The target is a bacterial macro domain-containing protein: MGIYIELNNFEVPKNLLFLKAEVKYGAPNYKKMIDELKKHHEMTNEKIAYLLPMAGASGVADWARGVTPKYEVGEAFIELWKALTDKTNQDIPRVKYWRV

The starting nanobody, numbered sequentially rather than by an antibody scheme: EVQLVESGGGLVQPGGSLTLSCAASGSTEDIVLWAWYRQAPGKKRELVAGILRNGFTFYADSVKGRFTISRDNAKNSVYLQMNSLRAEDTAVYYCAVFQRRGFSPDHWGQGTLVTVSS

In silico complex, binder last:
Amino acid sequence: MGIYIELNNFEVPKNLLFLKAEVKYGAPNYKKMIDELKKHHEMTNEKIAYLLPMAGASGVADWARGVTPKYEVGEAFIELWKALTDKTNQDIPRVKYWRV
Amino acid sequence: EVQLVESGGGLVQPGGSLTLSCAASGSTEDIVLWAWYRQAPGKKRELVAGILRNGFTFYADSVKGRFTISRDNAKNSVYLQMNSLRAEDTAVYYCAVFQRRGFSPDHWGQGTLVTVSS
């Protein structure tokens, strides 16, 4: 049974990279993306929700705490994030998982 | 500043079609999102469709498959093709834009009325 540890709360030390541990890159890190929009692009939870037809401000707040949005809303959010930041799919911050 | 002019509203029978247009003037290069909203009597204004500057489109569930948003960058215009109209689509439709930067970011048109009635 594989155990995945959420790596968002710590960094893998460089001296452990030689262990060839399996690092899985998973879902978009919505918390980081929302934090970026609020800090650098003058967004609020309310404005983000205003621009996403199936989200309320409480829903956006939930994503910022780590709740994963439903697929359709998450896809629309990612596209909004790209349009506001001028970044690409390769720039999407990801939740990192580490299987030992 | 951006100014928006909507057109194309009117009276139409259920099952009919209309095309709404919104022409923008002013500083349009900072626009990130073009959107159509609607407000029915006694209801909150709701997003109907949007198109981001990267071309991504999204729709409210109630209009998916029936409405299509498109944009003509050369004319600084956005369009809403509305097909298979229903009574519940009756509302004032507003064009809106969202710019990358701005403290009062939303620019709205005056609205155009769409009435769907048999």

All structures and binding outcomes here are computed predictions, not measurements.

## Trial 1: Positions 32, 103 and 104

The binder's first mutations were Val32 to Ile in CDR1, with Phe103 to Leu and Ser104 to Asn in CDR3. Val32 lay against target Ala83 and Leu84, Phe103 grazed target Glu42, and Ser104 had no lasting contact. The variant ranked far worse than its parent, the starting design. It could not be placed reliably on the target, leaving the cause unclear.

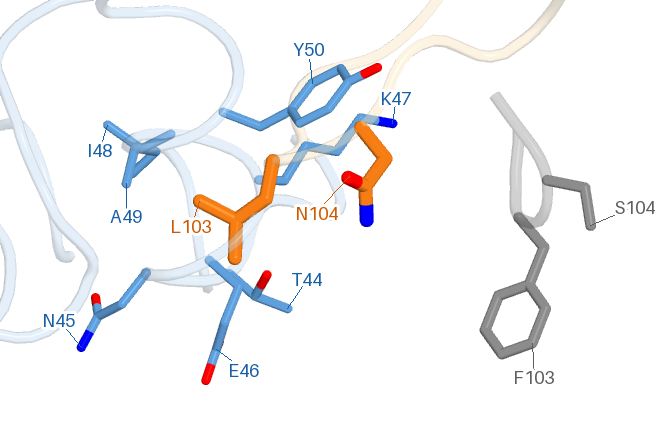
Phe103 to Leu and Ser104 to Asn near target Lys47, with old side chains gray, new ones orange and target residues blue. Throughout, dashed lines are the polar contacts of just the one model drawn; the text follows the consensus of the predictions, so the two can differ.

## Trial 2: Positions 54 and 98

Asn54 to Ser in CDR2 came with Phe98 to Leu in CDR3. Asn54 hydrogen-bonded to target Glu79, and Phe98 touched target Met43, Lys47 and Leu51. Predicted binding was greatly improved, and this became the parent. Ser54 only brushed Glu79, while Leu98 sat against target Leu51 and Leu84. Binder Phe58 also gained target Ala76, and binder Arg100 packed against Leu84. Leucine may fit this hydrophobic patch better than a ring, though neither mutation was tested alone.

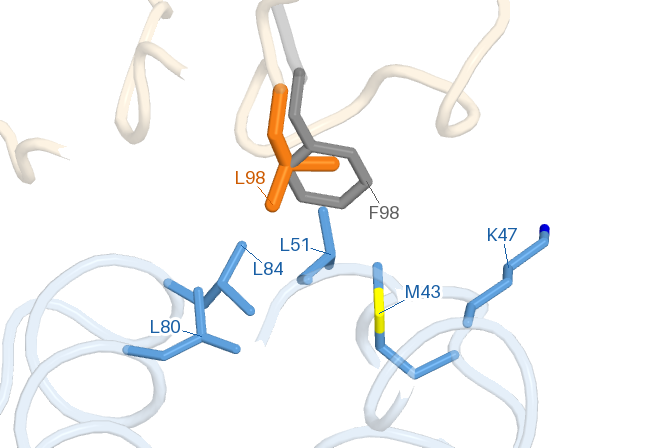
Phe98 to Leu among target Met43, Lys47, Leu51 and Leu84.

## Trial 3: Positions 32 and 58

Val32 to Ile was paired with Phe58 to Ile in CDR2. Val32 touched target Ala83, and Phe58 covered target Leu51, Pro53 and Ala76. The pair badly underperformed in silico. Ile32 added target Leu84, but Ile58 kept only Pro53, and binder Leu33 lost Leu51. Thinner packing around Leu51 was a plausible cause.

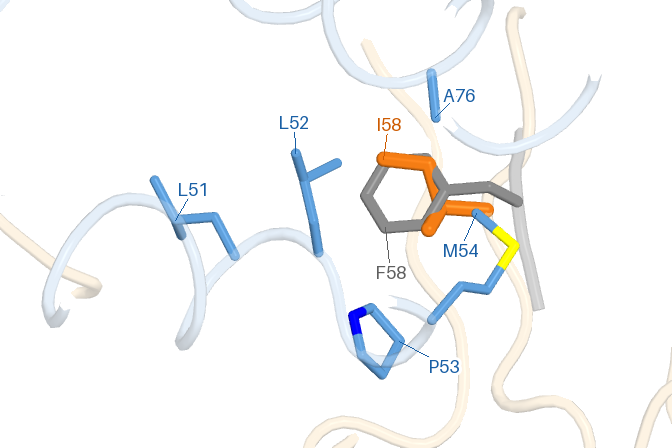
Phe58 to Ile beside target Leu51, Pro53 and Ala76.

## Trial 4: Positions 56, 58 and 103

This trial combined Phe56 to Tyr, Phe58 to Ile and Phe103 to Leu. In CDR2, Phe56 lay along a target helix at Glu75, Ala76 and Glu79, with Phe58 on target Leu51, Pro53 and Ala76. Phe103 touched target Glu42. Predicted binding was sharply reduced. Tyr56 hydrogen-bonded to Glu75 and Leu103 kept Glu42, but Ile58 missed Leu51. The new bond apparently could not offset the other changes.

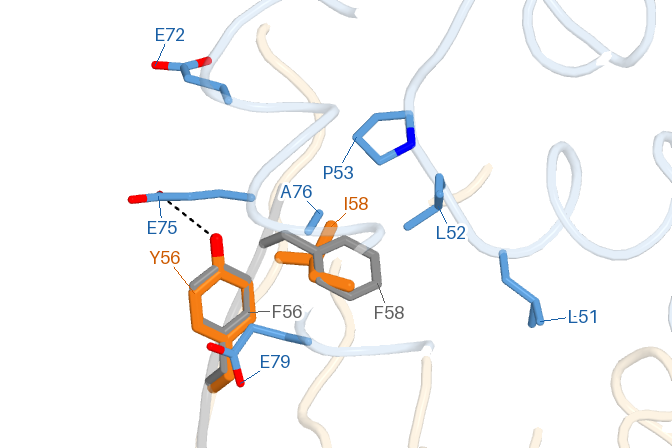
Phe56 to Tyr and Phe58 to Ile near target Leu51, Pro53, Glu75 and Glu79.

## Trial 5: Positions 54 and 58

Next came Ser54 to His and Phe58 to Met. Ser54 skimmed target Glu79, while Phe58 spanned target Leu51, Pro53 and Ala76. The design ranked far below the parent. His54 hydrogen-bonded to Glu79, but Met58 held only Pro53. A flexible chain may be a poor substitute for a broad ring there.

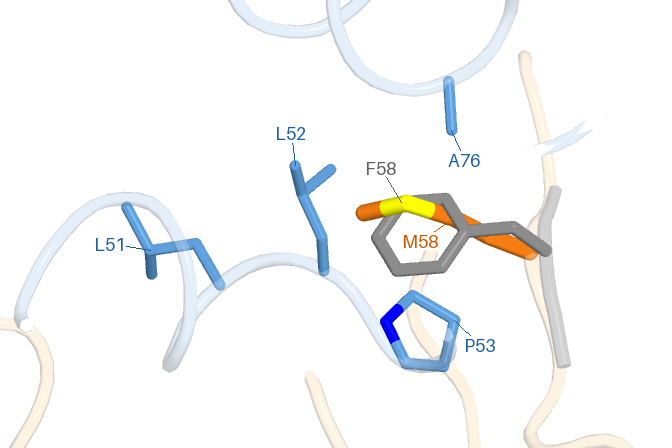
Phe58 to Met with target Leu51, Pro53 and Ala76.

## Trial 6: Positions 53, 100 and 103

Arg53 to Ile in CDR2 joined Arg100 to His and Phe103 to Leu in CDR3. Both arginines formed salt bridges with target Asp86, Arg100 also touched target Leu84, and Phe103 met target Glu42. Predicted binding was greatly reduced. No dependable pose emerged, possibly because Asp86 had lost both positive partners.

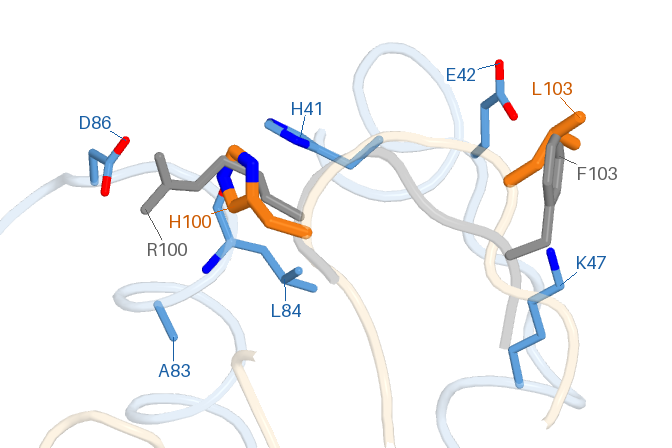
Arg100 to His and Phe103 to Leu near target Glu42, Leu84 and Asp86.

## Trial 7: Position 100

Arg100 to Leu, alone, replaced the side chain that lay on target Leu84 and paired with target Asp86. It ranked far worse, and the binding mode became uncertain. Hydrophobic bulk seemed insufficient without arginine's reach and charge.

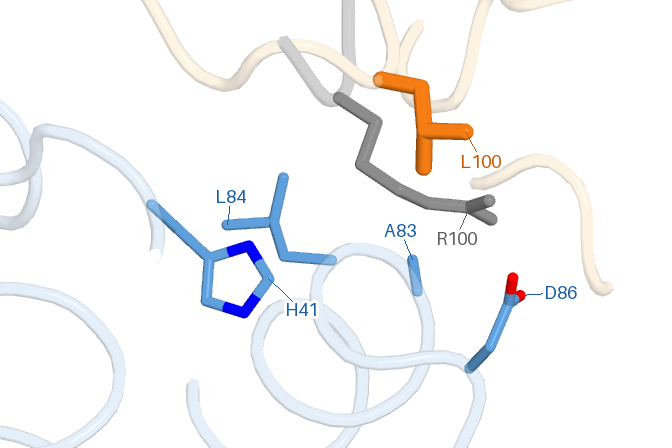
Arg100 to Leu beside target Leu84 and Asp86.

## Trial 8: Position 58

Phe58 to Ile was now tested singly, removing the ring from target Leu51, Pro53 and Ala76. It underperformed the parent in silico by a wide margin. Ile58 retained Pro53 and Ala76 but not Leu51, suggesting that the shorter, branched side chain covered too little surface. This mutation could by itself account for trials 3 and 4.

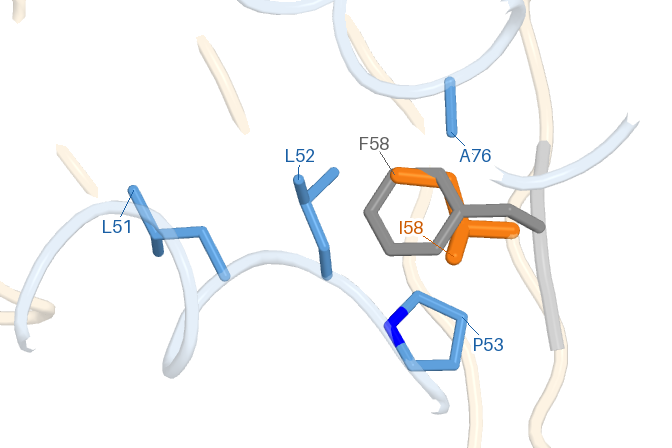
Phe58 to Ile near target Leu51, Leu52, Pro53 and Ala76.

## Trial 9: Positions 52, 58 and 98

The mutations were Leu52 to Met in CDR2, Phe58 to Tyr and Leu98 to Asp. Binder Leu52 touched target Glu79 and Leu80, Phe58 covered the patch around target Pro53, and Leu98 met target Leu51 and Leu84. Predicted binding fell steeply, with no trustworthy pose. Placing a carboxylate against two leucines was probably costly, but the three effects could not be separated.

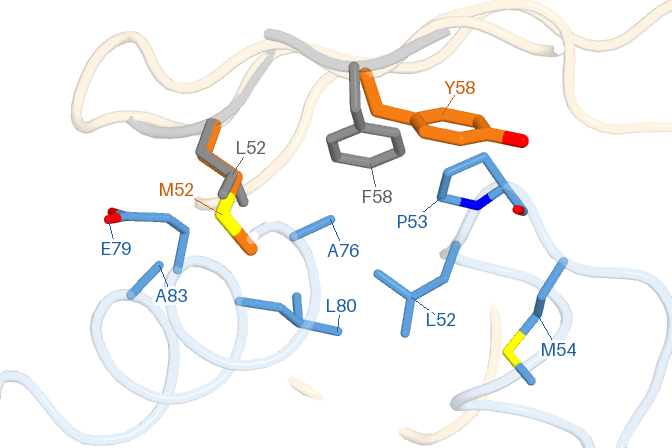
Leu52 to Met and Phe58 to Tyr near target Pro53, Ala76, Glu79 and Leu80.

## Trial 10: Position 103

Phe103 to Arg changed a residue resting against target Glu42. Predicted binding was essentially unchanged, and the parent stayed. Arg103 only grazed Glu42, forming no salt bridge, while binder Leu98 picked up target Met43. The ring at 103 appeared dispensable.

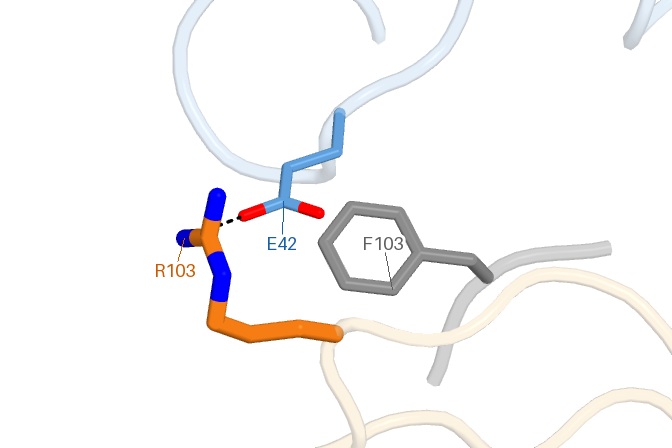
Phe103 to Arg beside target Glu42.

## Trial 11: Positions 32, 98 and 103

Val32 to Tyr, Leu98 to Tyr and Phe103 to Tyr went in together. On the target, Val32 touched Ala83, Leu98 touched Leu51 and Leu84, and Phe103 touched Glu42. The variant ranked much worse. Tyr32 added target Leu80 and Leu84, Tyr98 traded Leu84 for target Lys47, and Tyr103 brushed Lys47. Binder framework residue Tyr37 lost its hydrogen bond to the backbone of target Tyr50, so the extra bulk may have shifted the interface.

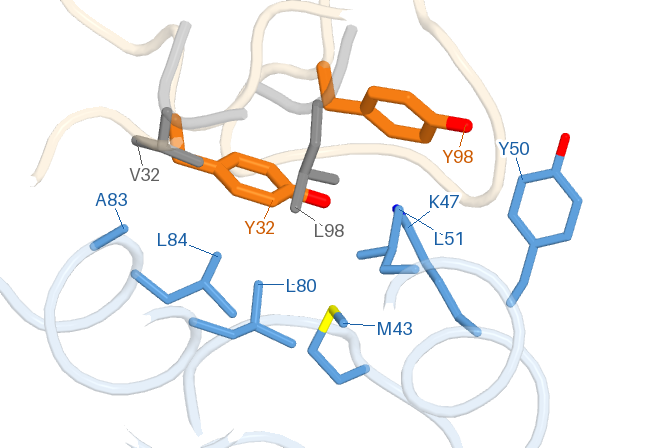
Val32 to Tyr and Leu98 to Tyr among target Lys47, Leu51, Ala83 and Leu84.

## Trial 12: Positions 56 and 100

Phe56 to His accompanied Arg100 to Met. Phe56 rested on target Glu75, Ala76 and Glu79, and Arg100 engaged target Leu84 and Asp86. In silico, the pair underperformed heavily and gave no reliable complex. Losing the charge at 100 may have sufficed, as trial 7 suggested, so the effect of His56 remained unknown.

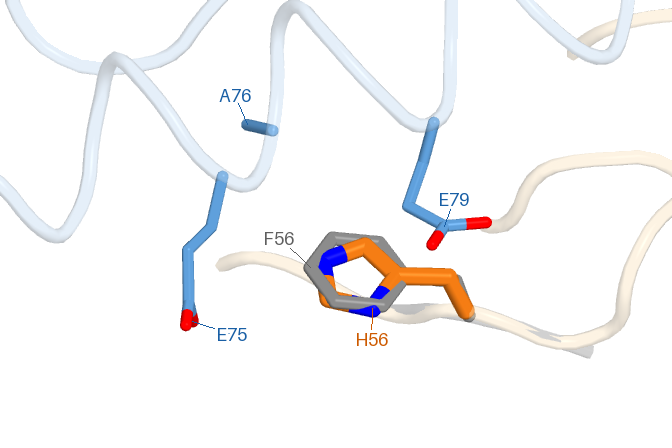
Phe56 to His with target Glu75, Ala76 and Glu79.

## Trial 13: Position 59

Tyr59 to Phe removed a hydroxyl from a CDR2 residue in marginal contact with target Pro53. It ranked about level with the parent and was not kept. Phe59 was equally peripheral, so the hydroxyl probably contributed little.

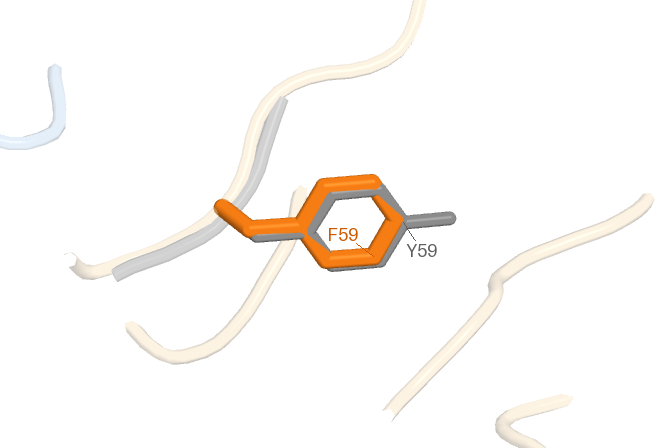
Tyr59 to Phe, with no target residue near enough to show.

## Trial 14: Positions 56 and 58

Phe56 to Val and Phe58 to Pro replaced the rings lying on the target helix around Ala76 and on target Leu51 and Pro53. Predicted binding was severely reduced. Modeling found no convincing pose. Both replacements offer less packing surface, and proline may also have distorted the backbone.

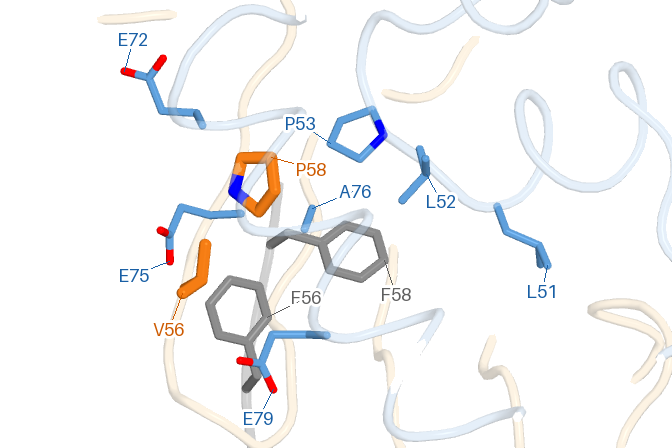
Phe56 to Val and Phe58 to Pro near target Leu51, Pro53, Ala76 and Glu79.

## Trial 15: Positions 52 and 56

Leu52 to Tyr came with Phe56 to Trp. Binder Leu52 contacted target Glu79 and Leu80, and Phe56 contacted target Glu75, Ala76 and Glu79. The result ranked far worse. Both larger residues kept those partners, and Tyr52 added target Ala83 and a hydrogen bond to the Leu80 backbone. However, binder Leu33 and Phe58 lost target Leu51, and Phe58 lost Ala76. The bigger rings may have pried neighboring packing apart.

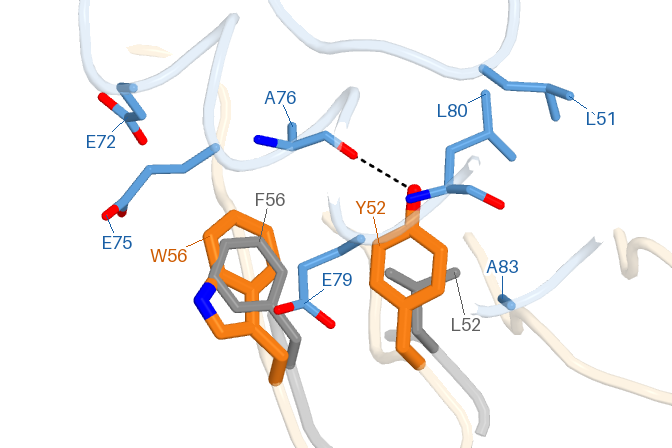
Leu52 to Tyr and Phe56 to Trp along target Glu75, Glu79, Leu80 and Ala83.

## Trial 16: Positions 53 and 58

Arg53 to Asp was combined with Phe58 to Ile. Arg53 paired with target Asp86, and Phe58 sat on target Leu51, Pro53 and Ala76. Predicted binding dropped sharply. Asp53 merely brushed target Ala83, and neither Ile58 nor binder Leu33 reached Leu51. Charge reversal may have hurt, but Ile58 alone had already caused a large loss.

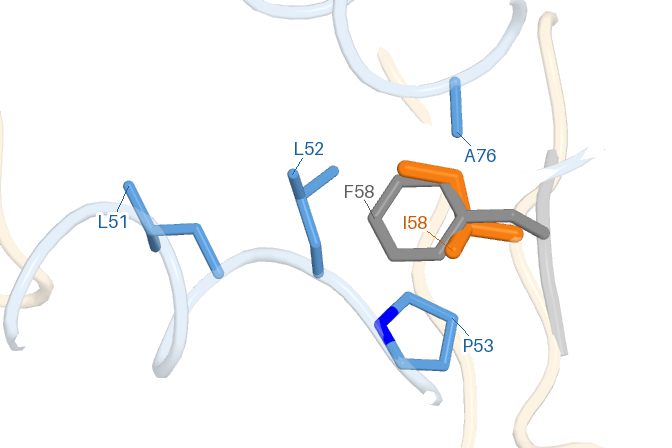
Phe58 to Ile alongside target Leu51, Pro53 and Ala76.

## Trial 17: Positions 103, 104 and 106

CDR3 received Phe103 to Leu, Ser104 to Asn and Asp106 to Leu. Phe103 touched target Glu42, while the other two had no persistent contacts. The variant outperformed the parent in silico and replaced it. The backbones of Leu103 and Asn104 hydrogen-bonded to target Lys47, Asn104 also bonded to the backbone of target His41, and Leu106 packed against target Tyr50 and Leu51. The new hydrophobic contact may have helped seat the loop. Trial 1 shared two of these mutations, but in a different background, so it did not isolate Leu106.

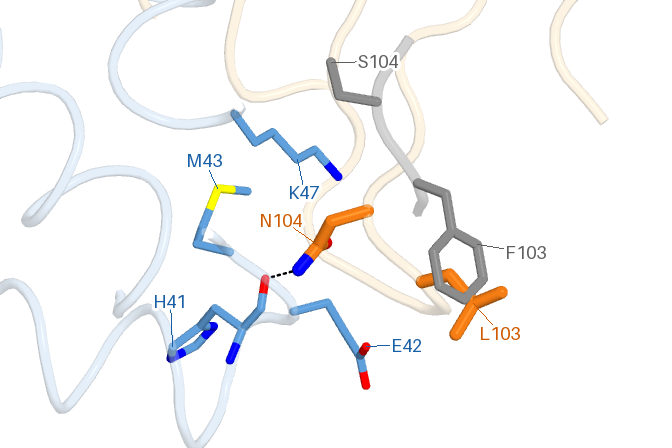
Phe103 to Leu and Ser104 to Asn near target His41, Glu42 and Lys47.

## Trial 18: Position 104

Asn104 to Lys altered the residue hydrogen-bonded to target His41 and Lys47. Predicted binding was improved, making this the parent. Lys104 kept the backbone bond to Lys47, lay against target His41, Met43 and Leu84, and formed a salt bridge with target Glu42. Its long hydrocarbon stem and charged tip likely suited this mixed surface, outweighing losses that included binder Arg53's salt bridge to target Asp86.

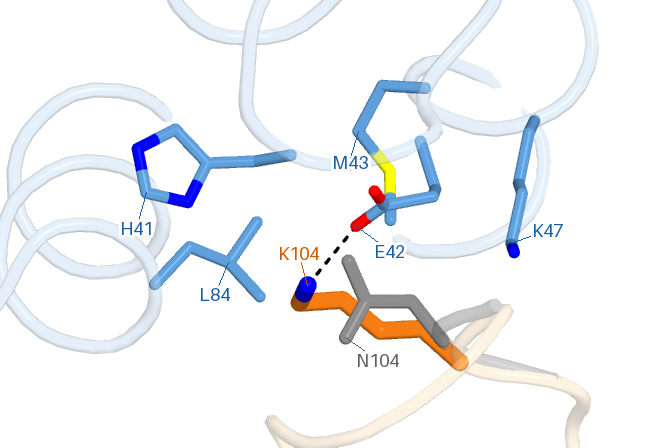
Asn104 to Lys among target His41, Glu42, Met43, Lys47 and Leu84.

## Trial 19: Positions 100 and 104

Arg100 to Lys was paired with Lys104 to Ala. Arg100 engaged target Leu84, Asp86 and the Ala83 backbone, while Lys104 paired with target Glu42 and packed nearby. The variant ranked worse. Lys100 kept only the Asp86 salt bridge, Ala104 made no stable contact, and binder Leu103 lost its bond to target Lys47. Binder Arg53 regained Asp86, apparently too little compensation.

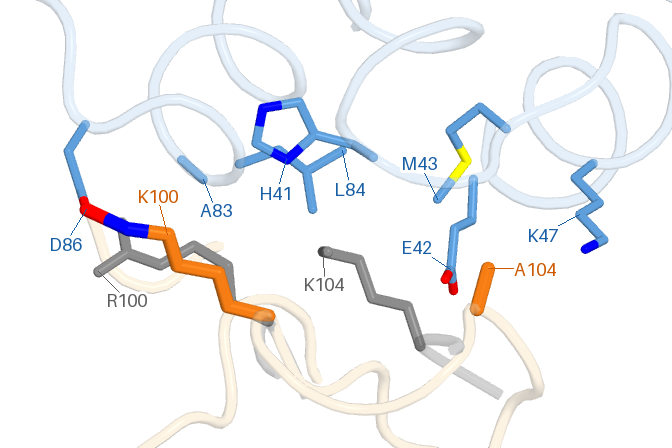
Arg100 to Lys and Lys104 to Ala near target Glu42, Lys47, Leu84 and Asp86.

## What the predictions favor

The best design came from trial 18 and ranked far better than the start, with a confidently modeled interface. It carried Asn54 to Ser, Phe98 to Leu, Phe103 to Leu, Ser104 to Lys and Asp106 to Leu.

Its sequence: EVQLVESGGGLVQPGGSLTLSCAASGSTEDIVLWAWYRQAPGKKRELVAGILRSGFTFYADSVKGRFTISRDNAKNSVYLQMNSLRAEDTAVYYCAVLQRRGLKPLHWGQGTLVTVSS

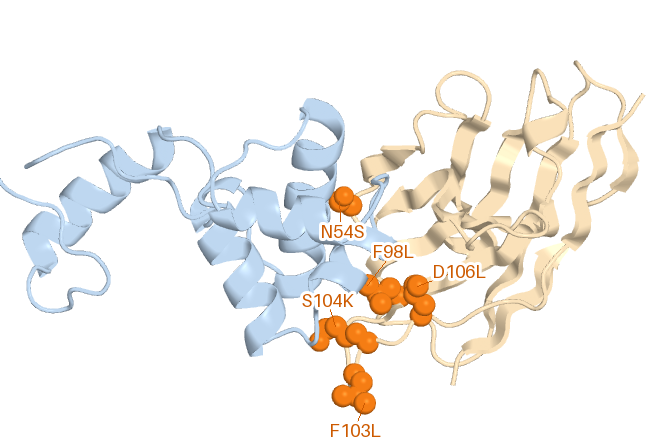
The final complex, with the target pale blue, the binder pale orange and side chains differing from the start as orange spheres.

The predictions favor close hydrophobic coverage of target Tyr50, Leu51 and Pro53 and of the helix around Ala76. The binder supplied it through Leu33, Leu52, Phe56, Phe58, Leu98 and Leu106, supported by framework Tyr37, Leu47 and Trp108. The evidence was clearest for phenylalanine at 58, although in the final model it touched only target Pro53 and Ala76.

They also favor long, positive side chains that both pack and pair with the target's acidic loop residues: binder Arg100 at Asp86 and binder Lys104 at Glu42. Binder positions 59 and 103 appeared more tolerant.

The models argue against shrinking binder Phe58 or making Arg100 neutral. Combined mutations also suggest avoiding an acid at 98 and bulkier rings at 32, 52, 56 or 98. Several variants gained hydrogen bonds while losing hydrophobic packing and still ranked far worse, so a new contact is best judged alongside what it displaces.